Client: The target is the NIF system FeS cluster assembly NifU C-terminal domain-containing protein from a Planctomycetota bacterium.

Target sequence: MTTPPDDSHIRRIQVLCDEVVAPLFDLETSRLRVVAIDGPVAQVRLEGACAGCANSNRLLFAEIEALLKYHQDSVEYLEVVP

Starting minibinder: SSLDELLAAARGIRAFKKARRAGKSREEAFEIGFRIFRDMMRANGMDDERALRRMFENFVRIFAPN

A model of the two together, with the target as the first chain:
Amino acid sequence: MTTPPDDSHIRRIQVLCDEVVAPLFDLETSRLRVVAIDGPVAQVRLEGACAGCANSNRLLFAEIEALLKYHQDSVEYLEVVP
Amino acid sequence: SSLDELLAAARGIRAFKKARRAGKSREEAFEIGFRIFRDMMRANGMDDERALRRMFENFVRIFAPN
Repeated sequence: MTTPPDDSHIRRIQVLCDEVVAPLFDLETSRLRVVAIDGPVAQVRLEGACAGCANSNRLLFAEIEALLKYHQDSVEYLEVVP
Repeated sequence: SSLDELLAAARGIRAFKKARRAGKSREEAFEIGFRIFRDMMRANGMDDERALRRMFENFVRIFAPN
């Protein structure tokens, strides 16, 4: 078991969320916090306004996953954690 | 890099969407956002205006369809 050391990967995904995802998907009053990365899955917490808007969140996450695949990062999927 | 491109697109798209919410036409909003996108891409060494316009058109189509 290697130490999950790569704070830089979490930081890169977090920068992508804060600087790219938020403006592209109008998340000005919400924040997508990267909690951990598990292989191709980033575990994220949606904080702020509309965190409980089920339809908006589903559409949002699908669009973000498409952007991740376009970017061709090893992370391709999002899993919402509490 | 693709991150630089995405960041420039995000800033341009944010400006496009803000202009649309303020009631500007799609054409006006495009030029506002494109200027931001272009300036950032040029700072990163990409200065082919025709190619940059095509790139931003694609980003608008994907991320700001109205």

Consultant: All structures and binding outcomes here are computational predictions, and none has been measured.

Client: The first round makes L3I and R11M in the binder's first helix. What happens?

Consultant: The pair brings a large predicted loss. Originally, L3 rests against target H71 and R11 forms a salt bridge with target E19. Methionine cannot keep that charge pairing, but the variant has no reliable placement on the target, and neither replacement can be blamed alone. The starting sequence remains the working design.

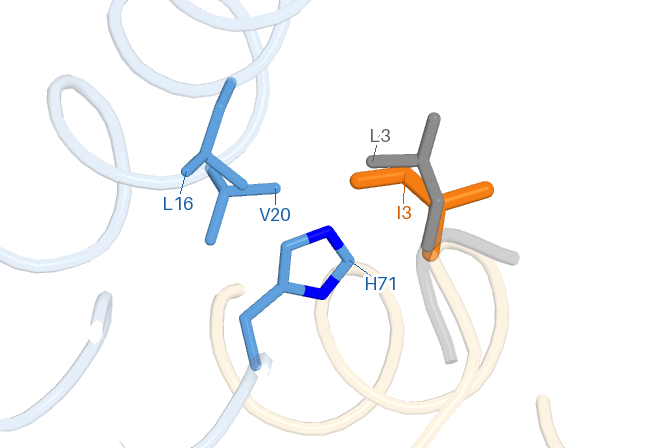
Binder replacement L3I near target L16, V20 and H71, with the old side chain gray, the new one orange and target residues blue. These views use one predicted model apiece and draw its polar contacts as dashes; the text goes by what most predictions agree on, which may be fewer bonds.

Client: What about L6T in the first helix with F59Y in the third?

Consultant: Binding becomes far more likely, by the model, and both enter the working design. L6 lay against target V20, L67 and Y70, whereas the smaller, polar T6 touches target H71 and hydrogen-bonds to it. Binder A10 also loses contact with target P23. Position 59 has no lasting target contact either way, so the new hydrogen bond is a plausible cause, though it is not isolated.

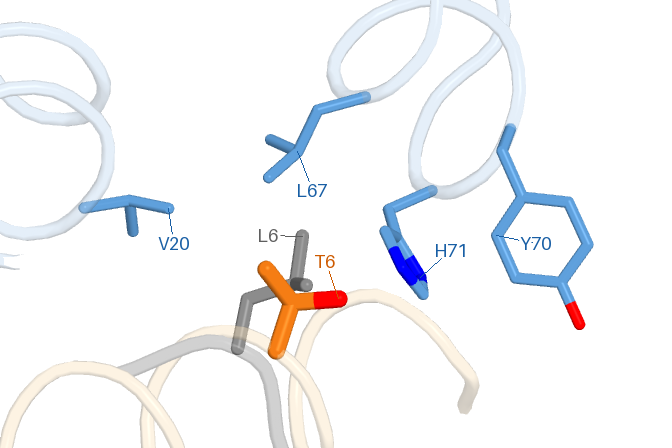
Binder replacement L6T beside target V20, L67, Y70 and H71.

Client: And K24V, in a binder loop?

Consultant: It is predicted to be harmless, with no gain, and is not kept. Neither lysine nor valine engages the target steadily there.

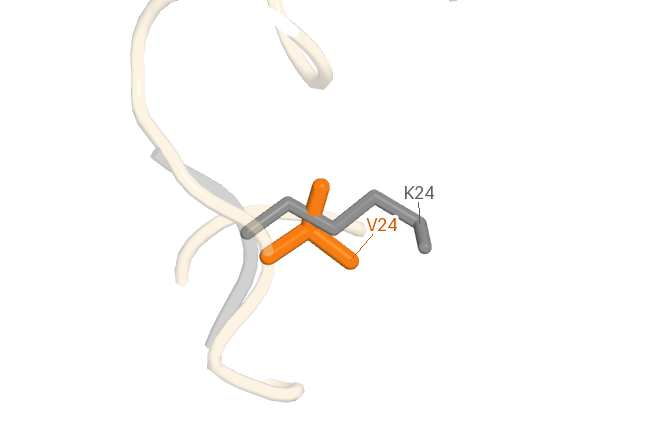
Binder replacement K24V, with no target residue close enough to draw.

Client: How does F63Y fare in the third helix?

Consultant: It gives a predicted gain and joins the working design. Both rings sit against the hydrophobic target residues L24 and F25. Tyrosine preserves that packing and adds a hydroxyl, but the contacts do not explain its advantage.

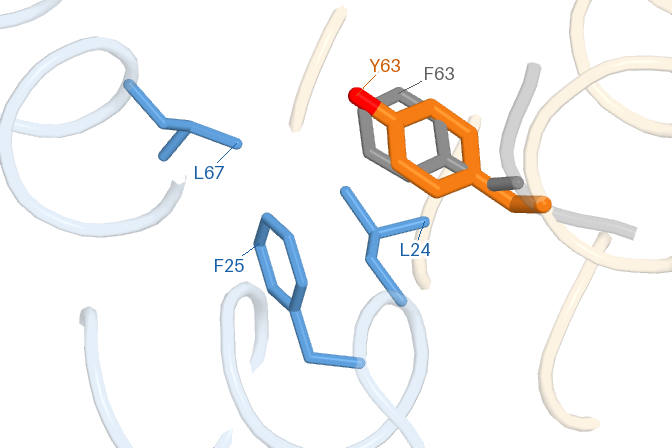
Binder replacement F63Y with target L24, F25 and L67.

Client: What does R14H do in the first helix?

Consultant: It is predicted to be very harmful, so R14 stays. Arginine forms salt bridges with target E19 and E28, hydrogen-bonds to the backbone of target D18 and leans on target P23. With histidine, no dependable bound arrangement emerges. Being shorter and mostly uncharged, it probably cannot span this acidic patch.

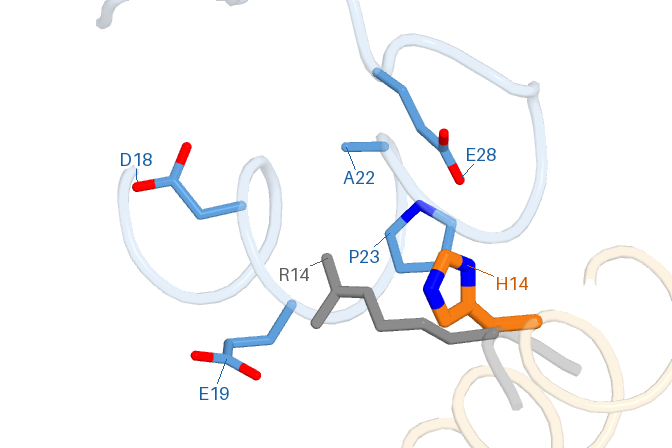
Binder replacement R14H among target D18, E19, P23 and E28.

Client: And A10G, one turn earlier?

Consultant: The design is about as likely to bind, by the model, and A10 is retained. Alanine's methyl group nestles against target V20 and L24, while glycine only grazes target E19, V20, P23 and L24. That methyl packing appears dispensable.

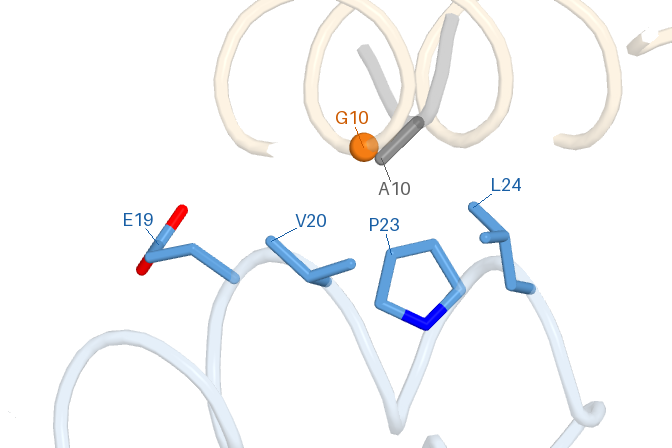
Binder replacement A10G facing target E19, V20, P23 and L24.

Client: What comes of N58R in the third helix?

Consultant: There is no predicted gain or loss, so N58 stays. Neither side chain holds a target contact, and the added charge apparently finds no partner.

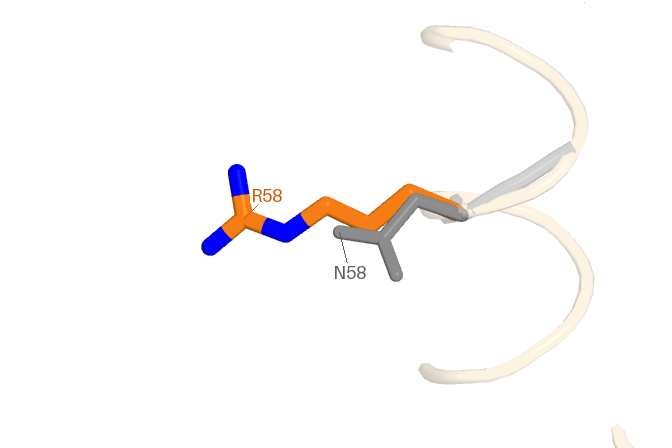
Binder replacement N58R, with no target residue within drawing range.

Client: The next round combines S1N, L3T, A10M and Y63F. What is the result?

Consultant: A large predicted loss, and all are discarded. In the working design, S1 has no steady partner, L3 meets target H71, A10 meets target V20 and L24, and Y63 covers target L24 and F25. The variant's placement is uncertain. Methionine may crowd alanine's spot, and Y63F undoes an earlier gain, but their effects cannot be separated from the rest.

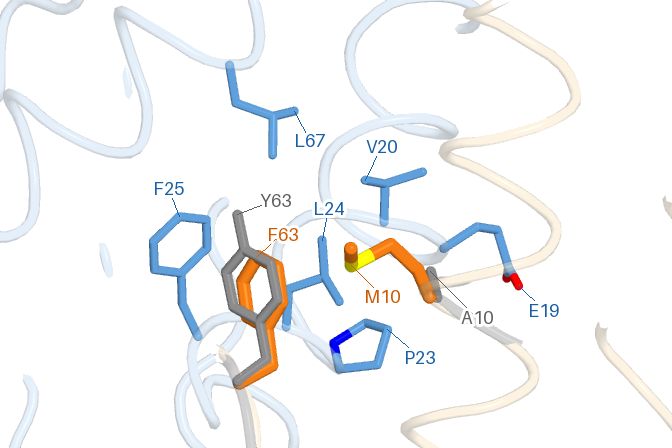
Binder replacements Y63F and A10M, laid onto the earlier pose, near target V20, P23, L24 and F25.

Client: What about L3I by itself?

Consultant: That is predicted to be harmless, though it is not adopted. Isoleucine keeps leucine's contact with target H71 and also reaches target L16. This points toward R11M as the trouble in the first round, although the working design has changed since.

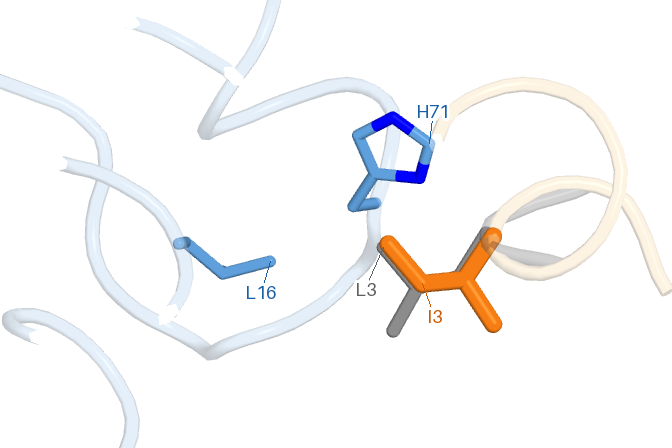
Binder replacement L3I next to target L16 and H71.

Client: How about K17R in the first helix with L52A in the third?

Consultant: Binding is no more or less likely, by the model, and the working design stands. K17 has a salt bridge to target D26 and a hydrogen bond to the backbone of target P23. Arginine keeps both, lies against that aspartate and adds a bond to the backbone of target L24. Binder A10 regains target P23, while position 52 has no stable contact before or after. Extra contacts need not improve a prediction.

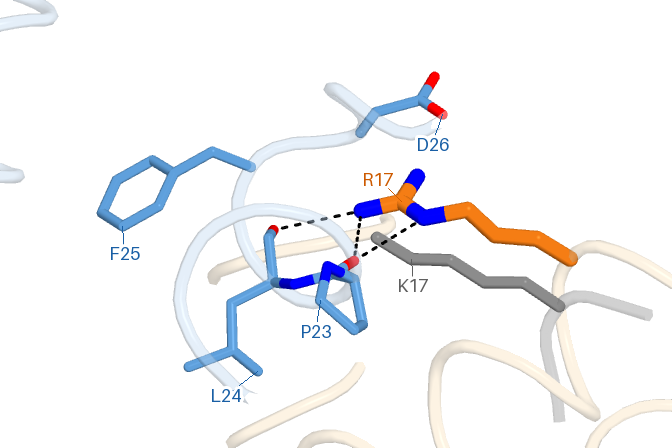
Binder replacement K17R alongside target P23, L24, F25 and D26.

Client: And S1K, at the binder's tip?

Consultant: It is predicted to be neutral and is left out. Serine has no persistent contact at this stage, while lysine hydrogen-bonds to target Y70. That bond uses the binder's backbone, so it need not depend on lysine.

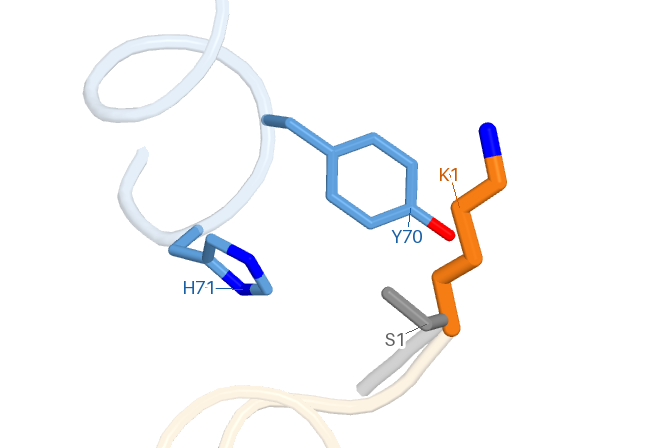
Binder replacement S1K near target Y70 and H71.

Client: What happens when K17R and L52A come with R11Q and I36V?

Consultant: Together they are predicted to be helpful, and all four enter the working design. Q11 trades the salt bridge with target E19 for hydrogen bonds to its side chain and backbone. R17 again engages target P23, L24 and D26, while binder L7 gains contact with target E19 and binder A10 with target P23. Position 36, in the second helix, and position 52 have no steady target partners. Since K17R with L52A changed little, R11Q or I36V probably contributes, and the contacts favor R11Q without proving it.

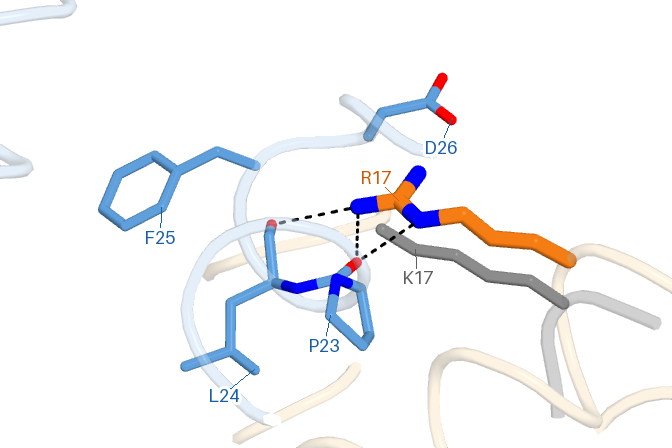
Binder replacement K17R with target residues P23 through D26.

Client: What about L7Y, Q11N, R14H and R17H, all along the first helix?

Consultant: This variant is much less likely to bind, by the model, and is dropped. The old residues jointly hold target D18, E19, P23, L24, D26 and E28, while the new ones cannot be placed with confidence. Shortening three polar side chains and removing two charges plausibly breaks that network, though R14H might suffice, given its earlier result.

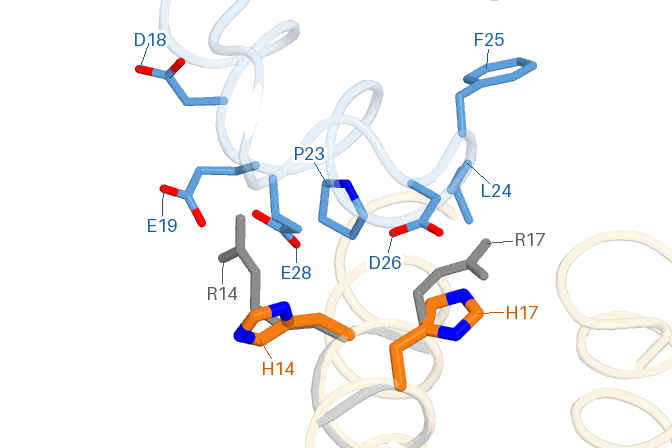
Binder replacements R14H and R17H, laid onto the earlier pose, near target D18, E19, P23, D26 and E28.

Client: And I13W in the first helix with Y63L?

Consultant: The predicted loss is large, so neither is kept. I13 only brushes target P23 and L24, while Y63 rests on target L24 and F25. The variant yields no trustworthy complex. Tryptophan may be too bulky, leucine may not replace the ring's broad surface, or both.

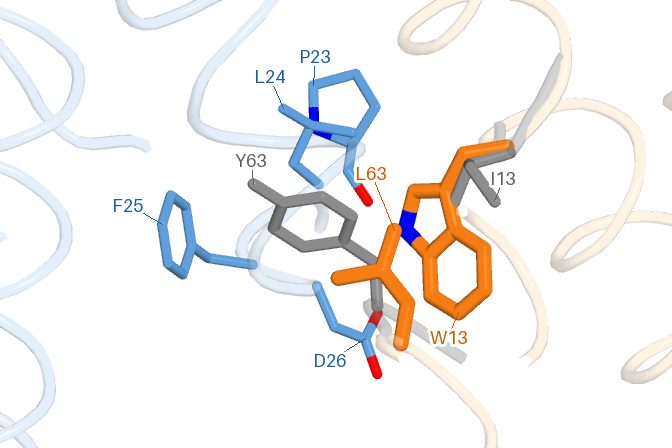
Binder replacements Y63L and I13W, laid onto the earlier pose, beside target P23, L24, F25 and D26.

Client: How do R14K and Y63V fare?

Consultant: They are predicted to be strongly harmful and are rejected. R14's salt bridges to target E19 and E28 and Y63's packing against target L24 and F25 give way to an unsettled arrangement. Lysine keeps the charge but lacks arginine's forked hydrogen-bonding group, and valine is much smaller than tyrosine. Either could be responsible.

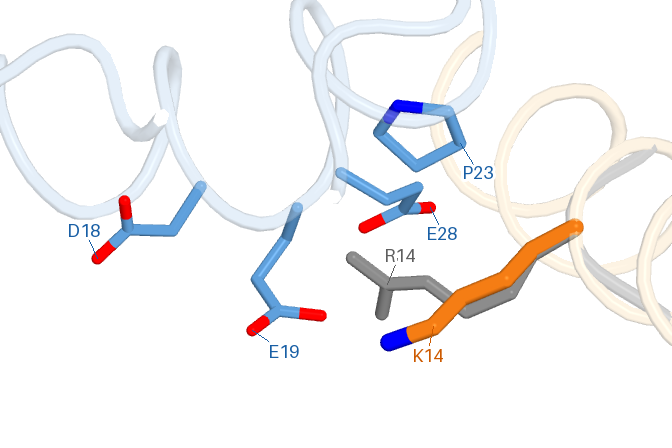
Binder replacement R14K, laid onto the earlier pose, among target D18, E19, P23 and E28.

Client: What does A10S do?

Consultant: It causes a large predicted loss, so alanine stays. Serine keeps the contacts with target V20, P23 and L24 and adds a hydrogen bond to the backbone of target E19. However, that glutamate loses its packing with binder L7 and its side-chain bond to binder Q11. Since glycine was tolerated, a hydroxyl in this snug, mostly nonpolar spot may disturb its neighbors.

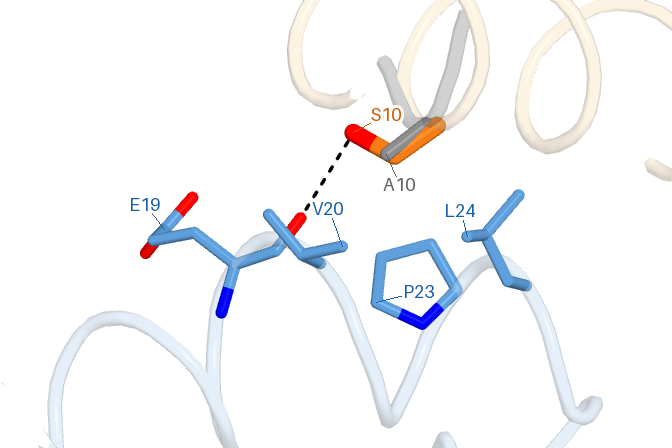
Binder replacement A10S against target E19, V20, P23 and L24.

Client: Which design comes out best overall?

Consultant: The one carrying L6T, R11Q, K17R, I36V, L52A, F59Y and F63Y. By the model, it is far more likely to bind than the start, and its interface is confidently predicted.

Final sequence: SSLDETLAAAQGIRAFRKARRAGKSREEAFEIGFRVFRDMMRANGMDDERAARRMFENYVRIYAPN

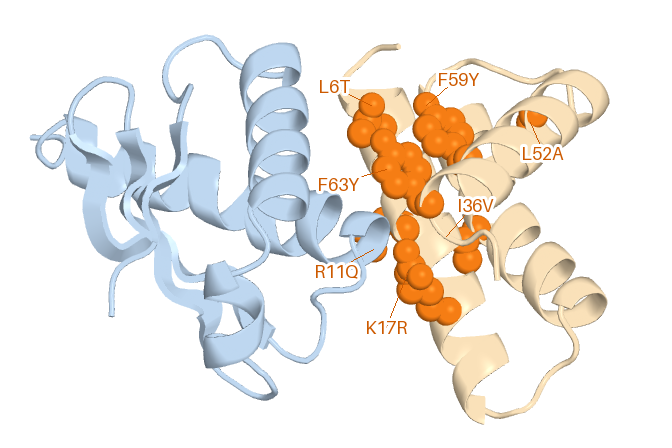
The final complex, with the target pale blue, the binder pale orange and side chains that differ from the start as orange spheres.

Client: So what does this target want from a binder?

Consultant: The predictions favor a helix that sets long polar side chains against the target's acidic residues and exposed backbone. Binder R14 reaches target D18, E19 and E28, binder Q11 bonds to target E19, and arginine or lysine at binder position 17 pairs with target D26.

For the hydrophobic patch, they favor alanine or glycine at binder position 10, over target V20, P23 and L24, and an aromatic ring at binder position 63, preferably tyrosine, on target L24 and F25. Near target H71, leucine or isoleucine suits binder position 3, with threonine at 6 supplying a hydrogen bond.

They most clearly disfavor histidine at binder position 14 and serine at 10. Bulky residues at 10 or 13, methionine at 11, lysine at 14 and nonaromatic residues at 63 also look risky, although these appear only in combinations.